The target was a DUF302 domain-containing protein from Planococcaceae, possibly a single domain of it: MNTYIKETTKTRNEAIQAIEISLQQAKFGVLWNFDLSAKLEEKGVQPPAPYTVLEVCKPSIAANVLNESLLAGAFLPCKIVVYEEDEVIKIAMPLPTKLMEGFDNERILTEVKEAEQQLIRCIDQAAD

The starting design was a 63-residue minibinder: MLSKEEQLELLKKNRDKFSPDAQEHLEKFEKKLNNGEEFTREERVFFMFMFRRLKEYKAQFDS

This is the structural model for those sequences.
Amino acid sequence: MNTYIKETTKTRNEAIQAIEISLQQAKFGVLWNFDLSAKLEEKGVQPPAPYTVLEVCKPSIAANVLNESLLAGAFLPCKIVVYEEDEVIKIAMPLPTKLMEGFDNERILTEVKEAEQQLIRCIDQAAD
Amino acid sequence: MLSKEEQLELLKKNRDKFSPDAQEHLEKFEKKLNNGEEFTREERVFFMFMFRRLKEYKAQFDS
């Protein structure tokens, strides 16, 4: 309900490559591509599964949101995670419209709804 | 606290932690600072997110 999740038959690395391509085509910047599971292993902690965190941003939308509320920056940039669960690769994103509905601000919701719809299409494209 | 130039130097020292797309942005930021050019609104936001991400990463995982 608060997260969009899509399964794929691609490997984790293939899914990450595909999502980065679709994001670039939609003019989202990818600022962070972090293999959390590999980092946990390096620190001596056994991760439960392969797990990558992407942070993505359309700077114009982020700027508009920050102009309405600096506090909303705590929920920016958008996160997309790619992980393995039960031998299936999943691409998931917390929905910005759900994260920010508590601000009760129509301008914020309008901005993030547009970004959310674009990001869902990027995820769908990457999963196919 | 840190100047924009000092922030950029920290980002450059840690460029391998960022995606290739973000690394390309670092090159553009450096050229603008060297030329005395102002960052656009969008560039300031992206730069701010990169620096904040680096600070959070170092606080969580830096040994």
């Amino acid at each position: 309900m608060n997260t969009y999740i899509k399964e794929t038959t691609k490997t984790r690395n293939e899914a990450i490559q595909a999502i980065e391509i679709s994001l670039q085509q939609a003019k989202f910047g990818v600022l962070w591509n972090f293999d959390l599971s590999a980092k946990l292993e390096e620190k001596g902690v056994q991760p439960p599964a392969p797990y990558t965190v992407l942070e993505v941003c359309k700077p114009s939308i982020a700027a508009n949101v920050l102009n309405e509320s600096l506090l909303a920056g705590a929920f920016l940039p958008c996160k997309i995670v790619v992980y393995e669960e039960d031998e299936v690769i999943k691409i998931a994103m917390p929905l910005p419209t759900k994260l920010m509905e508590g601000f009760d601000n129509e301008r914020i919701l309008t901005e993030v709804k547009e970004a959310e719809q674009q990001l869902i299409r990027c995820i769908d494209q990457a999963a196919d | 606290m840190l100047s924009k130039e000092e922030q950029l130097e920290l980002l450059k020292k840690n460029r391998d932690k960022f995606s290739p797309d973000a690394q390309e942005h670092l090159e553009k930021f450096e050229k603008k600072l060297n030329n005395g050019e102002e960052f656009t609104r969008e560039e300031r936001v992206f730069f701010m997110f990169m620096f904040r991400r680096l600070k959070e990463y170092k606080a969580q995982f830096d040994s």

The site comprised a target strand around Val30–Phe34, a largely nonpolar patch including Cys57, Ala62, Leu76 and Pro77, and adjoining helices. Binder residues 17–22 lay against the strand, while the binder's third helix crossed the site. All structures and binding outcomes were computed, and none was measured. Each mutant was made from, and compared with, the best design so far, called the template.

## Positions 19, 21 and 63

Mutating serine 19 to alanine, aspartate 21 to threonine and serine 63 to asparagine left predicted affinity essentially unchanged. Ala19 exchanged serine's hydrogen bond to the target's Val30 for a backbone bond with Leu31. The binder's Thr21 still bonded to Val30, and its Asn63 made no lasting contact. The starting design remained the template.

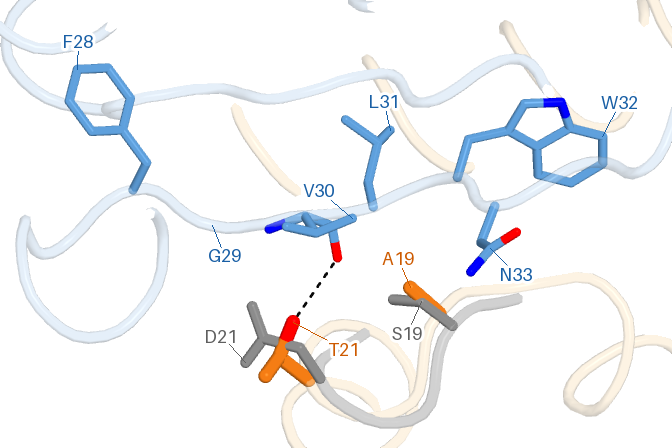
Serine 19 to alanine and aspartate 21 to threonine near target Val30–Trp32, with old side chains gray, new ones orange and target residues blue. Dashes in these pictures mark polar contacts in a single prediction; some don't hold up in repeat predictions, and the text doesn't count them.

## Position 52

Arginine 52 to leucine was predicted to impair binding severely, and no reliable pose emerged. Arginine had hydrogen-bonded to the target backbone at Gly73 and Leu76, which leucine's hydrocarbon side chain cannot do.

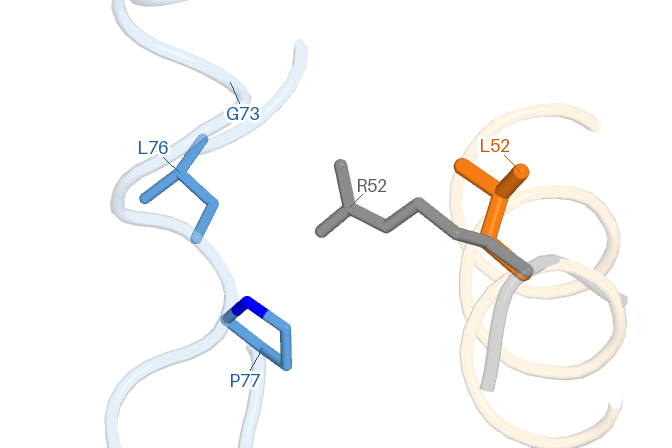
Arginine 52 to leucine beside target Gly73, Leu76 and Pro77.

## Positions 18, 19 and 49

Combining phenylalanine 18 to methionine, serine 19 to tyrosine and phenylalanine 49 to alanine sharply decreased predicted affinity. The original residues had touched the target's Trp32, Val30 and nonpolar patch, respectively. The mutant's placement was uncertain, and no single mutation could be blamed.

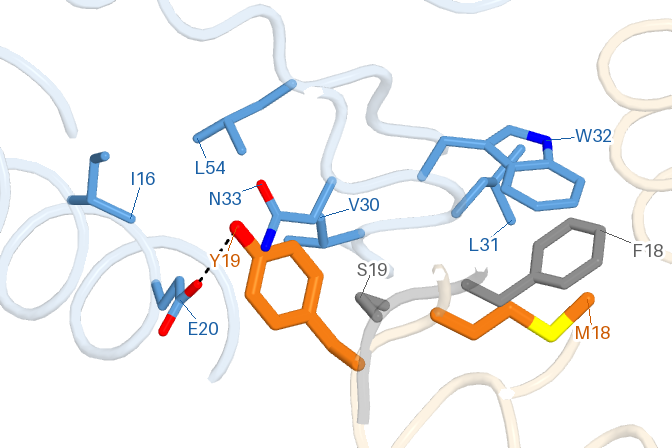
Serine 19 to tyrosine and phenylalanine 18 to methionine near target Val30–Asn33.

## Glutamine at position 49

With phenylalanine 49 changed to glutamine, the design was predicted to bind far more weakly. The ring had contacted the target's Cys57, Ala62, Leu76 and Pro77, whereas glutamine reached only Cys57. A polar amide probably suited this patch poorly, and new contacts from the binder's Val45 and Phe46 did not compensate.

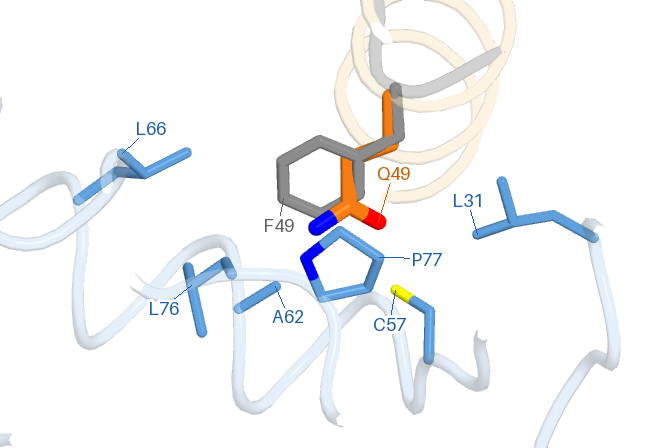
Phenylalanine 49 to glutamine among target Cys57, Ala62, Leu76 and Pro77.

## Position 50

Methionine 50 to arginine made binding much less likely, by the model, and left the pose unresolved. Methionine had rested on the target's Leu31, where a charged group may have been costly to bury.

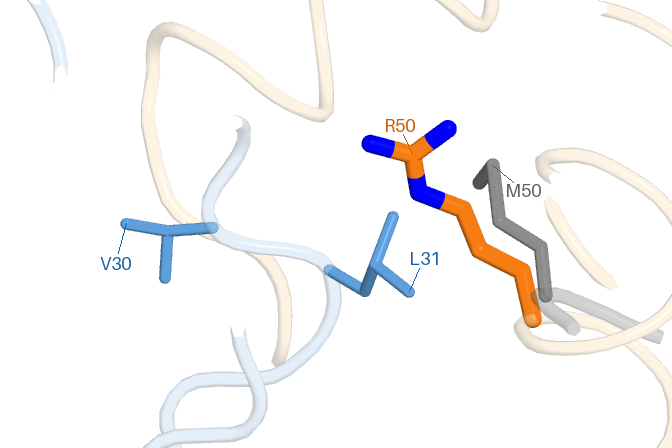
Methionine 50 to arginine beside target Val30 and Leu31.

## Alanine at position 19

Serine 19 to alanine, on its own, was predicted to improve binding. Serine's hydrogen bond to the target's Val30 disappeared, but alanine nestled against Val30, Leu31 and Trp32 and formed a backbone bond with Leu31. The binder's Ala22 gained another with Val30. The small methyl group apparently let the two backbones pair, a benefit perhaps offset earlier by the mutations at 21 and 63. This mutant became the template.

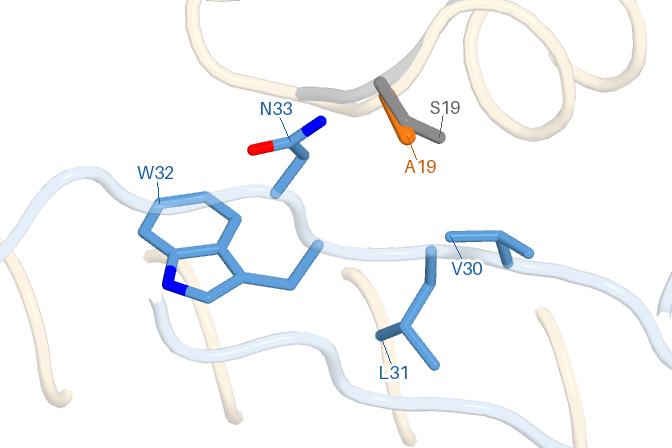
Serine 19 to alanine against target Val30, Leu31 and Trp32.

## Isoleucine at position 19

The predicted effect of alanine 19 to isoleucine was strongly negative, with no dependable pose. A bulky, branched side chain probably could not fit where alanine had approached the target's Leu31 backbone so closely.

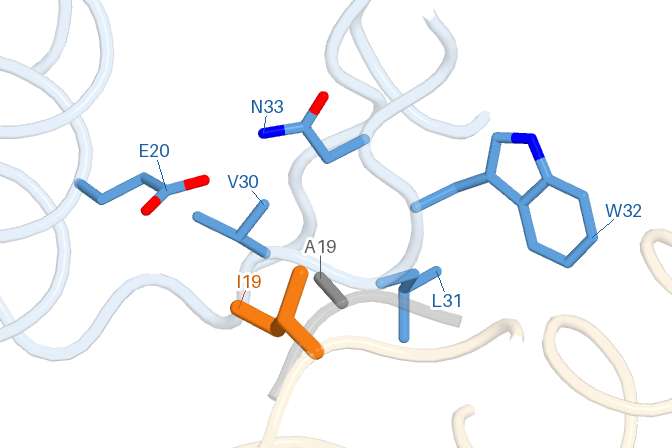
Alanine 19 to isoleucine near target Val30, Leu31 and Trp32.

## Tyrosine at position 49

Predicted affinity decreased when phenylalanine 49 became tyrosine. The new residue hydrogen-bonded to the target's Gly73 backbone and retained Leu76 and Pro77, but lost Cys57 and Ala62. Accommodating the hydroxyl may have drawn the ring away from part of the patch.

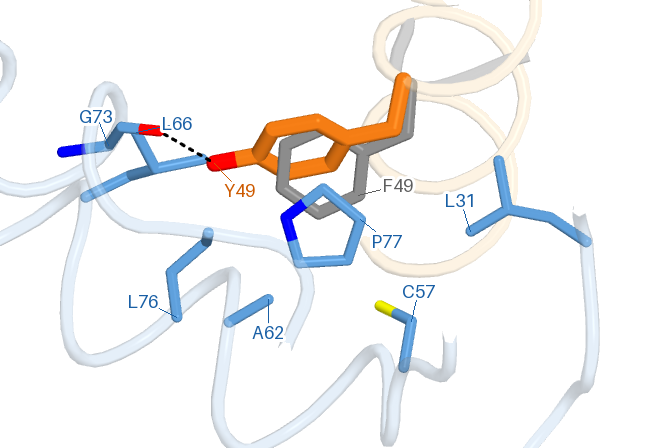
Tyrosine replacing phenylalanine 49, with target Cys57, Gly73, Leu76 and Pro77.

## Aspartate at position 53

Arginine 53 to aspartate was predicted to impair binding greatly, and the model could not place the binder confidently. Arginine had lain on the target's Trp32 and formed a salt bridge with Glu55, albeit near the like-charged Lys79. Aspartate probably repelled Glu55 and offered Trp32 little surface.

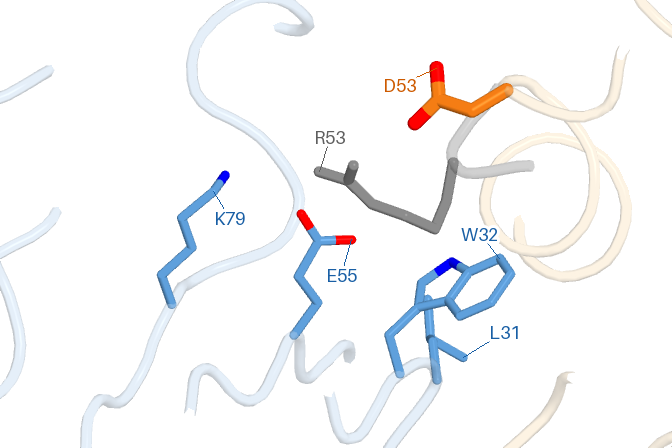
Arginine 53 to aspartate near target Trp32, Glu55 and Lys79.

## Position 57

Changing tyrosine 57 to serine caused a large decrease in predicted affinity. Tyrosine had spanned the target's Trp32, Phe34 and Lys39, hydrogen-bonding to the last. Serine, presumably too short, touched only Trp32, and the binder's Met50 also lost hold of target Leu31.

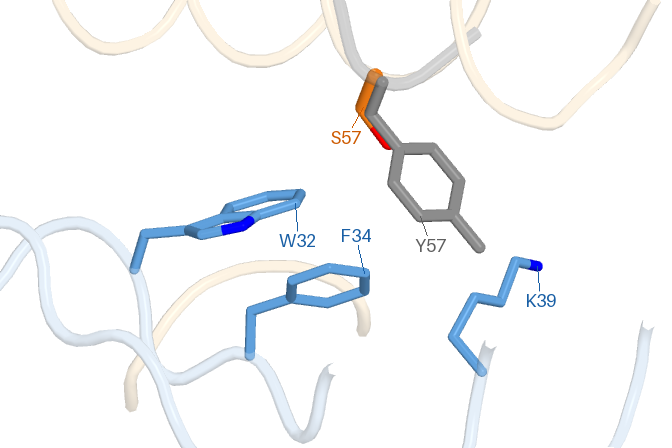
Tyrosine 57 to serine beside target Trp32, Phe34 and Lys39.

## Position 41

The arginine 41 to tyrosine mutant was predicted to bind more weakly. Tyrosine kept the contact with the target's Ala63 but hydrogen-bonded to Asn67 instead of Asn64. The binder's Phe46 also parted from target Gly29 and Pro59, suggesting that the helix had shifted.

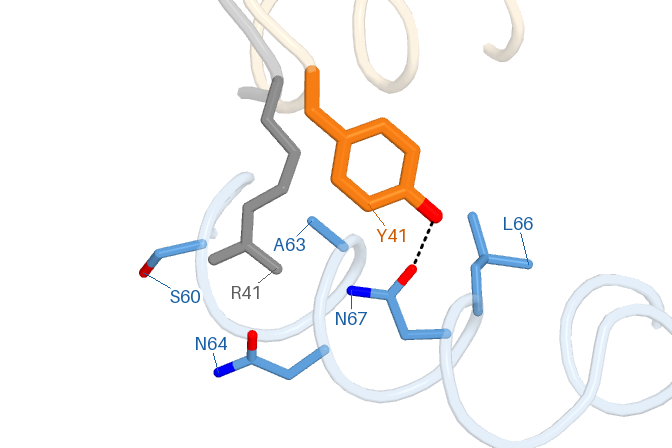
Arginine 41 to tyrosine near target Ala63, Asn64 and Asn67.

## Positions 18, 19 and 41

Together, phenylalanine 18 to serine, alanine 19 to valine and arginine 41 to leucine made binding far less likely, by the model. No trustworthy pose remained. Losing the ring on the target's Trp32, crowding its strand and removing the bond to Asn64 could each have contributed.

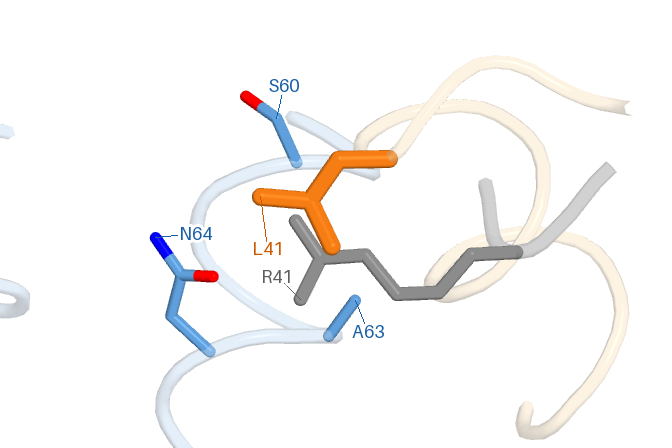
Arginine 41 to leucine, overlaid on the template's pose, near target Ser60, Ala63 and Asn64.

## Positions 22, 41 and 61

Alanine 22 to isoleucine, arginine 41 to lysine and phenylalanine 61 to tyrosine jointly had a strongly negative predicted effect. Binder residues 21 and 22 both lost their hydrogen bonds to the target's Val30, and Lys41 made none to Asn64. Tyr61 preserved phenylalanine's contacts, which hinted at the other two mutations without isolating either.

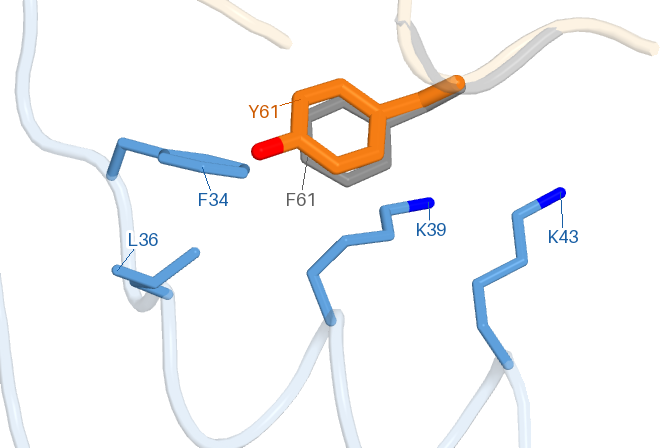
Phenylalanine 61 to tyrosine beside target Phe34, Lys39 and Lys43.

## Leucine at position 53

Arginine 53 to leucine was predicted to impair binding. Leucine contacted the target's Leu31, Trp32 and Glu55 but could form no salt bridge. The binder's Ala22 also lost its backbone bond, and its Ala19 and Phe46 each lost a contact. These losses together may have outweighed the added nonpolar packing.

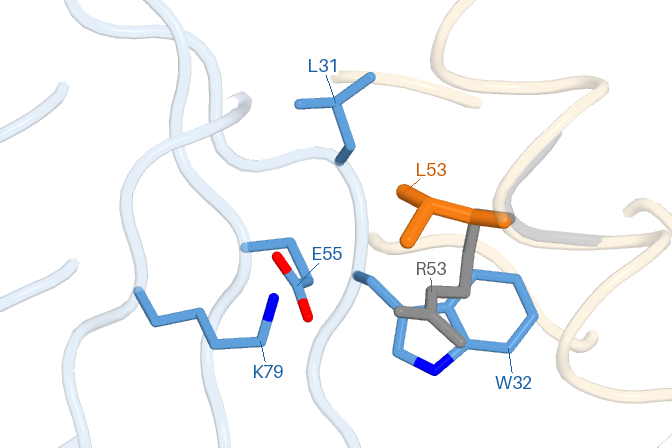
Arginine 53 to leucine near target Leu31, Trp32 and Glu55.

## Leucine at position 49

Phenylalanine 49 to leucine had little effect on predicted affinity. Leucine retained the target's Cys57, Leu76 and Pro77, while the binder's Val45 took over the contact with Ala62. Nonpolar bulk thus seemed more important than aromaticity. The template kept phenylalanine.

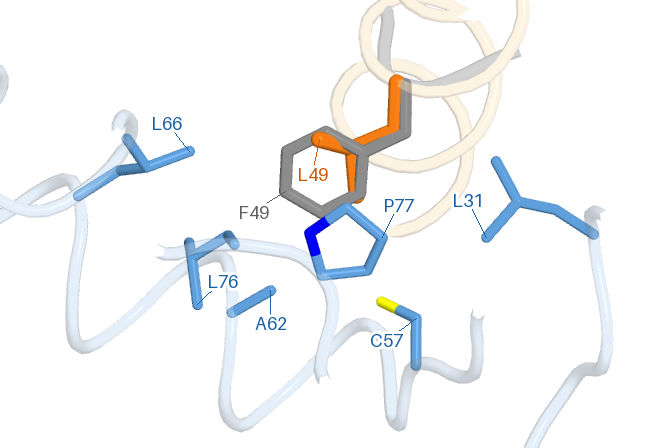
Phenylalanine 49 to leucine among target Cys57, Leu76 and Pro77.

## Positions 1, 46 and 53

With methionine 1 to glycine, phenylalanine 46 to valine and arginine 53 to isoleucine, predicted affinity increased. Position 1 made no stable contact before or after. Val46 kept only the target's Pro59, giving up Gly29 and Leu31, while Ile53 traded the salt bridge for packing against Leu31, Trp32 and Glu55.

The binder's Asp21, Met48 and Phe49 newly touched target Gly29, Leu66 and Leu31, respectively, although its Ala22 lost the backbone bond and Met50 lost Leu31. Since leucine at 53 had made the same contacts as isoleucine yet lowered predicted affinity, those contacts alone did not explain the gain. The smaller Val46 may have allowed repacking, but no mutation was isolated. All three were retained.

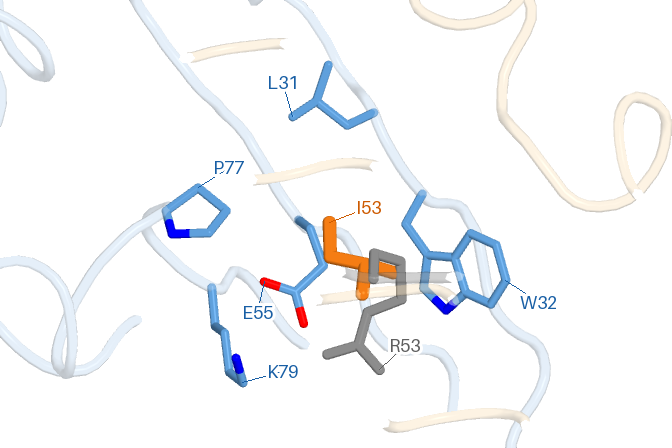
Arginine 53 to isoleucine near target Leu31, Trp32 and Glu55.

## The final design and its interface

This last mutant was the best overall, carrying Gly1, Ala19, Val46 and Ile53. Its interface was modelled confidently, and it was predicted to bind far more tightly than the starting design: GLSKEEQLELLKKNRDKFAPDAQEHLEKFEKKLNNGEEFTREERVVFMFMFRILKEYKAQFDS

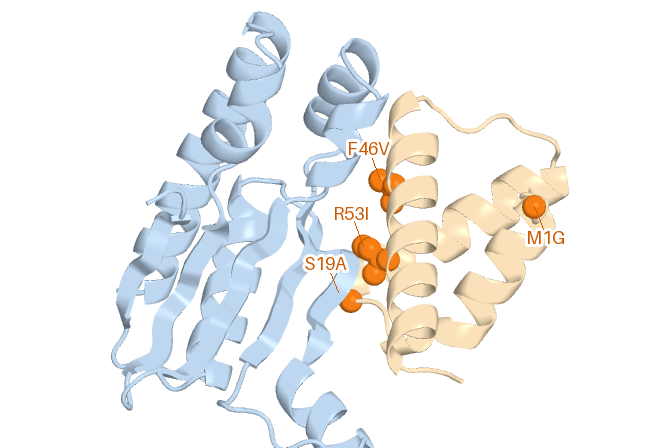
The final complex, with the target pale blue, the binder pale orange and the mutated side chains as orange spheres.

The predictions favored a small residue at binder position 19, specifically alanine, allowing backbone pairing with the target strand. They favored phenylalanine or leucine at 49 on the nonpolar patch, and tyrosine at 57 across the target's Trp32, Phe34 and Lys39. Arginines at 41 and 52 supplied hydrogen bonds to target Asn64 and to the Gly73 and Leu76 backbone. Position 53 accepted arginine, or isoleucine in the company of Val46 and Gly1. The model disfavored bulk at 19, polar groups at 49, arginine at 50, aspartate at 53, a short side chain at 57, and replacing the arginines with tyrosine at 41 or leucine at 52.